# Mutating a nanobody against an FMN reductase-like protein

The starting design is a 121-residue nanobody that sits with CDR2 against a helix and CDR3 along a strand of its target, an NADPH-dependent FMN reductase-like domain-containing protein from Paracoccaceae. Every structure and binding outcome here is computed rather than measured.

Target: MSPTGGVSPRFRLCRKSIMTTIAIISAGTRTPSQSSALAGCFADRLQGSASSPQPHLIELRTLATSILLATLTGESDTGLRNALQCLQQADAMIMVTPLHNGSYSGLFKMFVDPIEPDAIRSKPVLLAASGGTTRASLALDGPVRSLFGCLRALVAPTVVLATPADWAGPGTPGPELGDRIARASDEIAALIGGLTP

Starting nanobody: QVQLVESGGGLVQAGGSLRLSCAASGFTLSDYASRWYRQAPGKEREWVAAITSLRGSTYYADSVKGRFTISRDNAKNTVYLQMNSLKPEDTAVYYCNVTEVRNIPPFENYWGQGTQVTVSA

In silico complex, binder last:
Amino acid sequence: MSPTGGVSPRFRLCRKSIMTTIAIISAGTRTPSQSSALAGCFADRLQGSASSPQPHLIELRTLATSILLATLTGESDTGLRNALQCLQQADAMIMVTPLHNGSYSGLFKMFVDPIEPDAIRSKPVLLAASGGTTRASLALDGPVRSLFGCLRALVAPTVVLATPADWAGPGTPGPELGDRIARASDEIAALIGGLTP
Amino acid sequence: QVQLVESGGGLVQAGGSLRLSCAASGFTLSDYASRWYRQAPGKEREWVAAITSLRGSTYYADSVKGRFTISRDNAKNTVYLQMNSLKPEDTAVYYCNVTEVRNIPPFENYWGQGTQVTVSA
């Protein structure tokens, strides 16, 4: 079968699922947002992978009202349902939260709350956060990791914390953060290849 | 109306050069990740090059690094693949792909129809 069959801008090549996807969630609420800047760095790196994964970055602030309403009503509107489906269908996830009071943000948790048991079981996940100090890394290795452990996701060993000092300029990581972003991105992409049945 | 139209393919002798173009209409190309792929007869499609949506960073497959250059002209809403020092092994149909990186799903994914590149020995 030719990949050019039926020329259409929206036509996807369906032969053996030749595109992998990575869903990237940013729970940043500000514009601009350090969490969203960090998520963008992951998206940028992944566009250059030899495996050519397609990063899909979802800004939770654009779904904030939908997330709250789903919590209150038990029903997700179309936008939120599509976002959860995107996450569930992705080959891996990157979850980026601002750190508040030593943990994930409230918006982050409320988005995760409707994820059904087993929906992300064994799915590779890269955990990342934006926070004020390097001591905040304990949140990534504690409550954030525990949340995804509860969901039985495959949490990648490398986590990424970005503090204000880690940036060389707006959206531009300094050398140490840049190296860690690259390492974590390569790691999550490799986990897709190693775990795909 | 959304369109993604490739051009610039053809027949060229080994050592020669070609520039492929992928012109977009109906959307802003700089908001999308742009990639070139190629597929030789009887082979699987392989990734060739990418230019990122957010920072405009460029990436290349090892087989083409140093010979091919991807670029984007936002004013013309067009992405290019400059192919130098062509080898017979580069013979393939070349496809432009653009993918939306940031949105509320669904994410748009567009492919061109492909343009044939033939490199003679």

Numbering is sequential along each chain, with no antibody scheme, and residues are the nanobody's unless labelled as the target's. In CDR2, T52 and S57 hydrogen-bond to target D44. In CDR3, V101 and N103 pair backbone to backbone with target L57, while P105 and F107 rest against a patch around target I58 and C86.

1. Swapping in S53N, L54I and S57G is predicted to leave a much weaker binder. I54 still lies against target G40, but N53 only grazes target Q47, where S53 makes a backbone hydrogen bond, and G57 gives up the bond to target D44. Lost polar contacts may explain the drop, though no single mutation can be blamed.

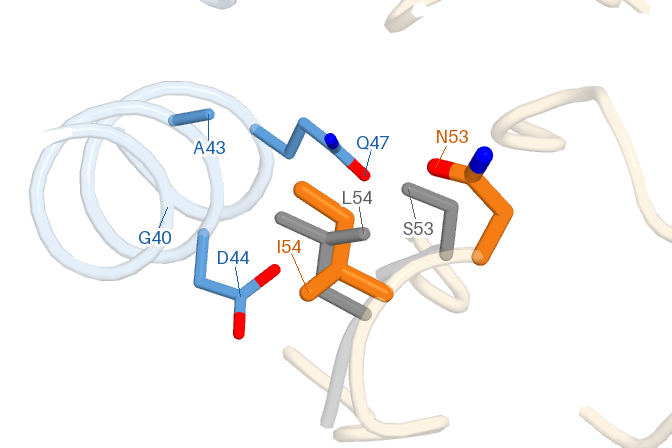
L54I and S53N near target G40, D44 and Q47, with old side chains gray, new ones orange and target residues blue. The close-ups each come from a single predicted structure, whose polar contacts are dashed; the discussion ignores those that don't recur across predictions.

2. The P105E change seems to hurt badly in the model. Proline nestles against target I58, N82, A83 and C86, with a backbone hydrogen bond to target N82, whereas the glutamate variant cannot be placed reliably. A flexible, charged side chain probably suits this largely nonpolar patch poorly.

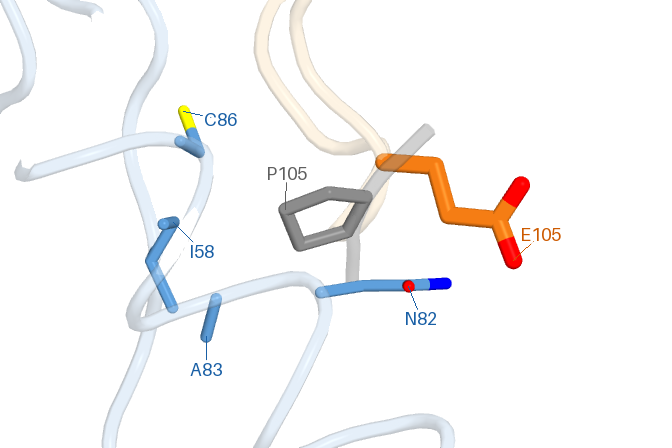
P105E, laid onto the earlier pose, beside target I58, N82, A83 and C86.

3. The T99F variant gains predicted affinity and becomes the best design so far. Phenylalanine keeps this CDR3 position's contact with target Q54 and also reaches target P55, while R35 in CDR1 picks up hydrogen bonds to the backbone of target L46, Q47 and S52. The larger ring plausibly covers more of the strand and helps seat its neighbours.

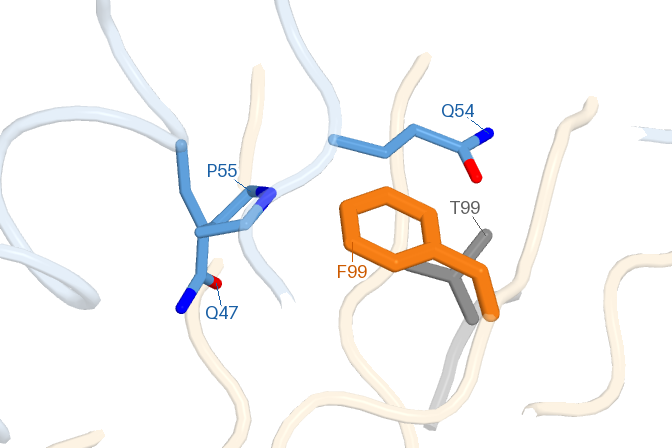
T99F beside target Q47, Q54 and P55.

4. For Y110F, essentially no effect on affinity is expected, and Y110 stays. In this background neither ring holds a lasting target contact from the end of CDR3, so the hydroxyl apparently has little to do.

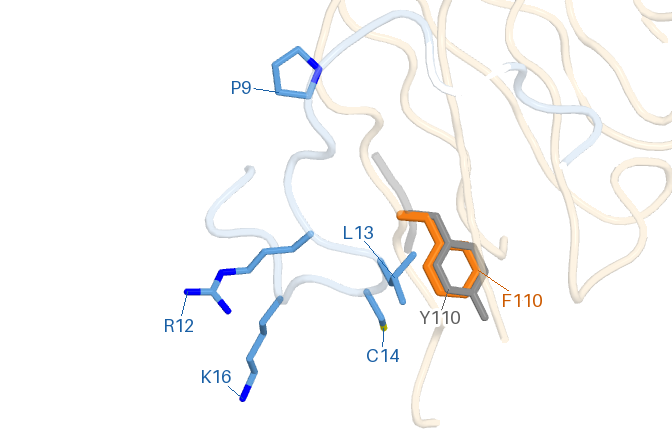
Y110F with target P9, R12, L13, C14 and K16.

5. The computed binding change for F107A is a large decrease. The ring lies against target H56, I58 and C86, and alanine keeps none of these contacts. The nanobody shifts, and R35 and R55 lose hydrogen bonds to the target backbone, suggesting that the ring steadies the wider interface.

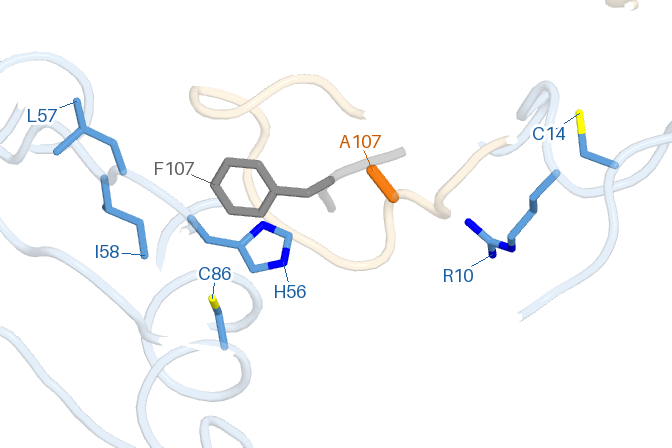
F107A with target H56, L57, I58 and C86.

6. All told, the R35K, L54H and Y110F variant is predicted to bind far more weakly. K35 merely touches target Q47, replacing arginine's bonds to the backbone of target L46, Q47, S52 and P53. H54 leaves target G40, position 110 remains unengaged, and the shifted pose loses CDR2 contacts with target D44. Since Y110F alone is neutral, suspicion falls on the other two, and lysine notably lacks arginine's broad fan of hydrogen-bond donors.

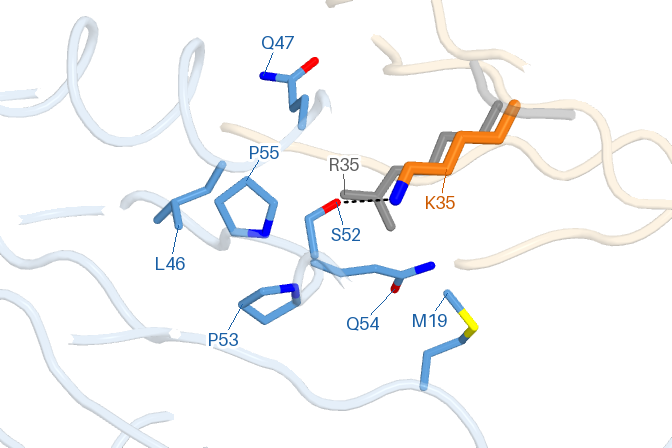
R35K among target L46, Q47, S52 and P53.

7. Swapping in F99T, V101Y and P105R is expected to weaken binding greatly. Beforehand, F99 covers target Q54 and P55, V101 meets target Q47 and L57, and P105 occupies the patch around target I58. Afterwards no dependable placement emerges. The set undoes round 3 and again puts a charge at 105, either of which could contribute.

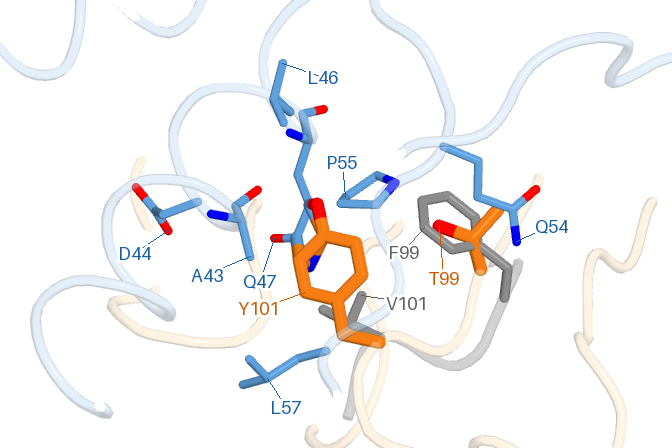
V101Y and F99T near target Q47, Q54, P55 and L57.

8. The S57D change seems to do little to predicted binding, so S57 stays. Its hydrogen bond to target D44 gives way to a close pair of negative charges, and T52 and R55 stop packing against that residue. The contacts do not explain why this is tolerated.

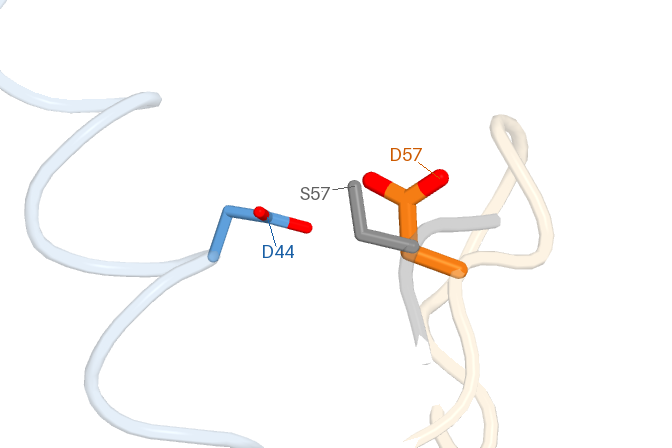
S57D beside target D44.

9. The F107S variant loses a great deal of predicted affinity. Like alanine, serine abandons target H56, I58 and C86, and R35 again loses bonds to the target backbone. I104 and P106 move onto target I58 and C86 respectively, but apparently cannot stand in for the ring.

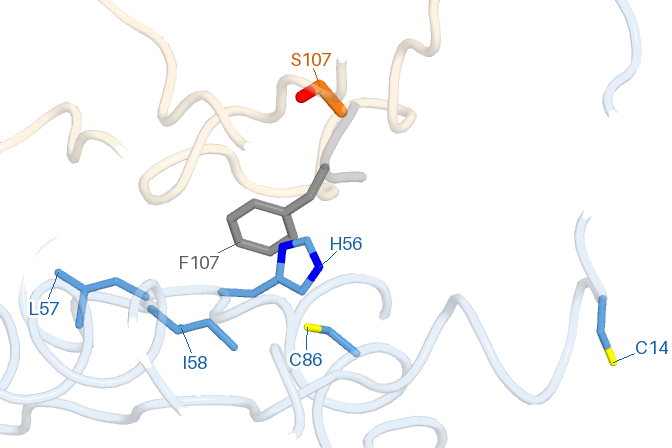
F107S with target H56, L57, I58 and C86.

10. The predicted effect of R102Y on affinity is beneficial, and it joins T99F in the best design so far. This CDR3 position gives up a salt bridge with target E59, keeps target L57 and adds target A43. Elsewhere, Y37 gains a hydrogen bond to target S52 and V101 reaches target P55, while L54 leaves target G40. An aromatic ring on this nonpolar surface may be worth more than the charge pair.

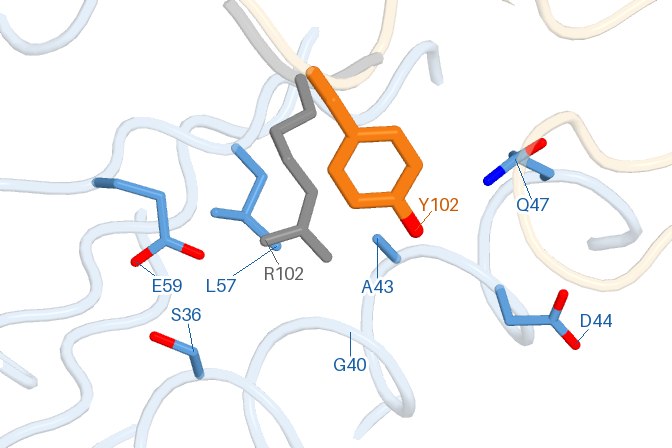
R102Y near target A43, L57 and E59.

11. For R55Q, E100W and V101F, computed binding falls sharply. In the parent, R55 touches target D44 and bonds to the backbone of target G171, E100 skims target P55 and H56, and V101 fits against target Q47 and P55. The variant has no trustworthy pose, so crowding of the strand by the new rings is only a guess.

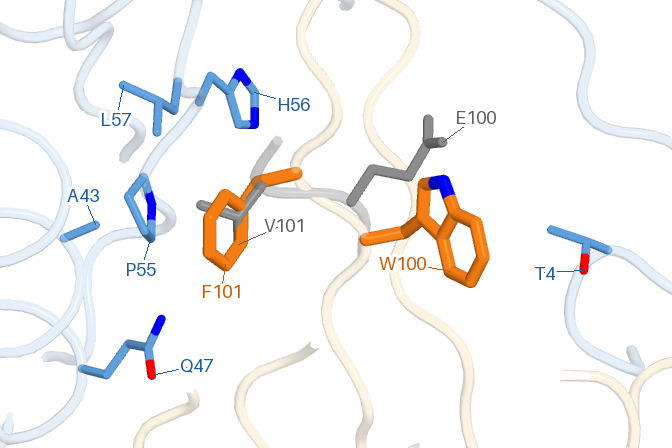
V101F and E100W near target Q47, P55, H56 and L57.

12. Taken together, V101T, I104P and P106R give stronger predicted binding, and all three carry forward. Threonine, close to valine in size, keeps the backbone pairing with target L57 and adds hydrogen bonds to target Q47 and the backbone of target P55. Positions 104 and 106 make little contact before or after. The pose shifts, adding bonds from S53 to target Q47 and from E100 to target Q54, but costing some W47 and N97 contacts. The new hydroxyl is a tempting explanation, though no variant isolates it.

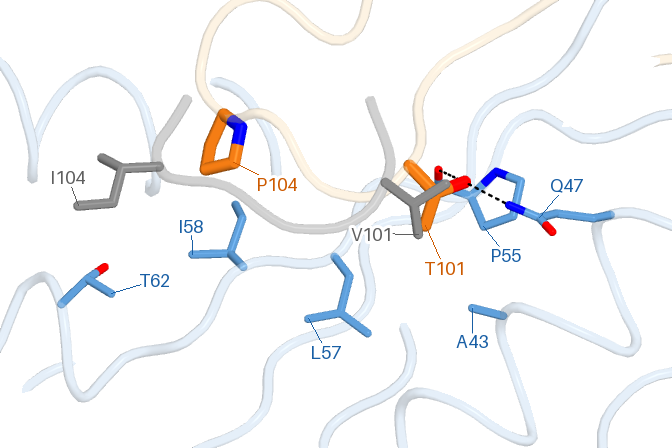
V101T and I104P with target Q47, P55, L57 and T62.

13. Swapping in A33P, R55Y and F99G leaves a far weaker binder, by prediction. A33 and F99 both lean on target Q47, F99 also on target Q54, and R55 on target D44, but the variant finds no convincing fit. Losing the ring at 99 or constraining CDR1 with proline could matter, as could the tyrosine.

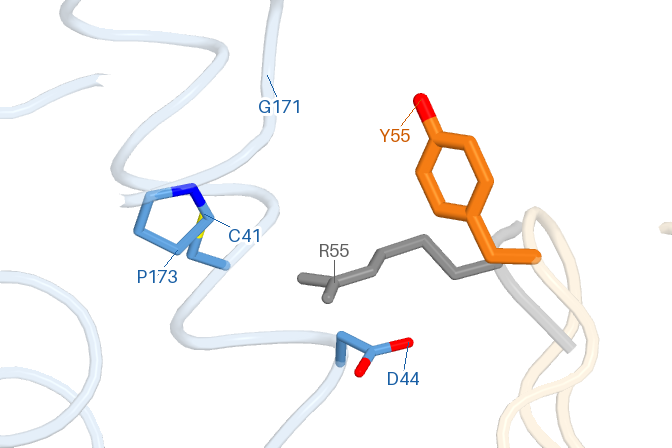
R55Y, laid onto the earlier pose, near target C41, D44, G171 and P173.

14. The Y110L change seems to hurt modelled binding severely. Y110 now rests against target V7, and with leucine the nanobody's placement becomes uncertain. Given the neutral phenylalanine in round 4, an aromatic ring may be what counts, although that test uses an earlier background.

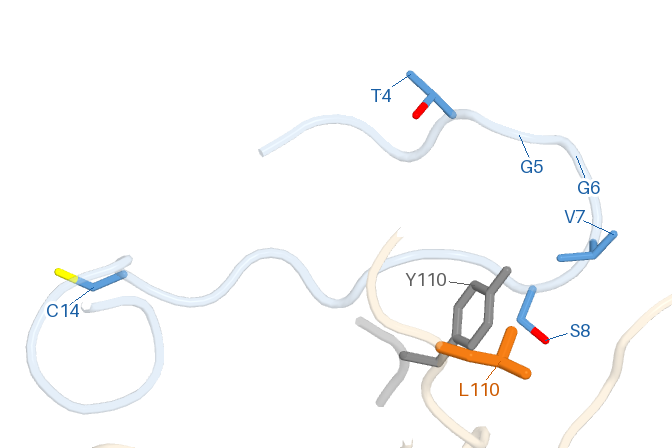
Y110L near target G6, V7 and S8.

15. The S53A, R55S and F107Y variant loses much of its predicted affinity. A53 keeps the backbone bond to target Q47 but loses the side-chain one, and S55 trades packing on target D44 for a hydrogen bond. Y107 retains target Q54 and H56, adding contact with target C86 and a bond to the backbone of target L57. However, the pose shifts, and S57 and Y59 lose their bonds to target D44. The disruption around CDR2 may outweigh the local gains.

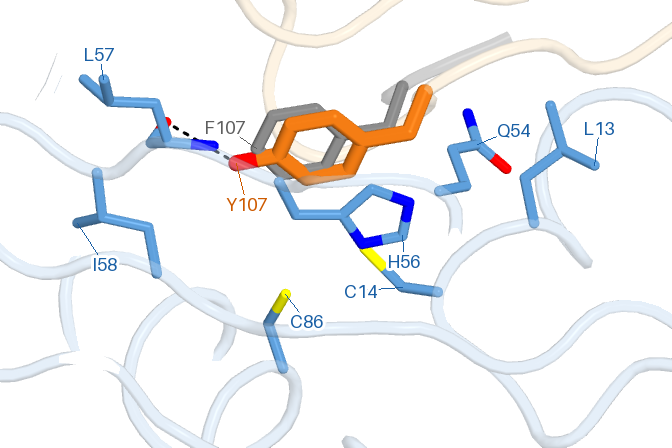
F107Y with target Q54, H56, L57 and C86.

The best design overall comes from round 12 and carries T99F, V101T, R102Y, I104P and P106R. It is predicted to bind far better than the start, with a confidently modelled interface.

Final nanobody: QVQLVESGGGLVQAGGSLRLSCAASGFTLSDYASRWYRQAPGKEREWVAAITSLRGSTYYADSVKGRFTISRDNAKNTVYLQMNSLKPEDTAVYYCNVFETYNPPRFENYWGQGTQVTVSA

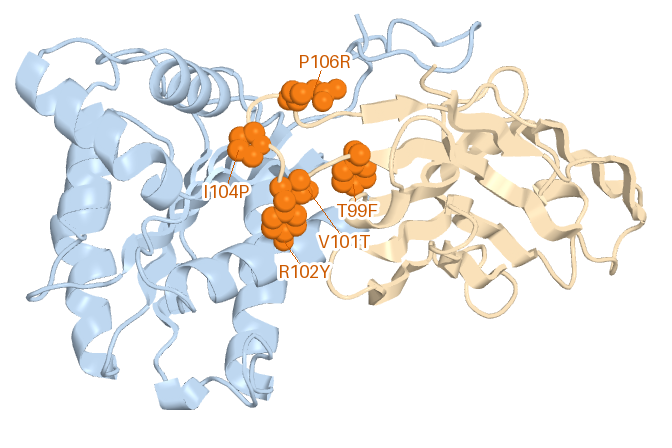
The final complex, with the target pale blue, the nanobody pale orange and side chains that differ from the start as orange spheres.

Against this target, the predictions favor a CDR3 that follows the strand from target Q54 to L57, with aromatic rings at 99 and 102 and a compact residue at 101, threonine in the best combination. They also favor keeping proline at 105, phenylalanine at 107 and probably an aromatic at 110. The helix side appears to want polar partners: arginine at 35 for the backbone around target L46 and Q47, and CDR2 hydroxyls for target D44 and Q47. That evidence comes from combined mutations, and position 57 tolerates aspartate. The predictions argue against a charge at 105, small residues at 107 and, less certainly, bulky rings at 101.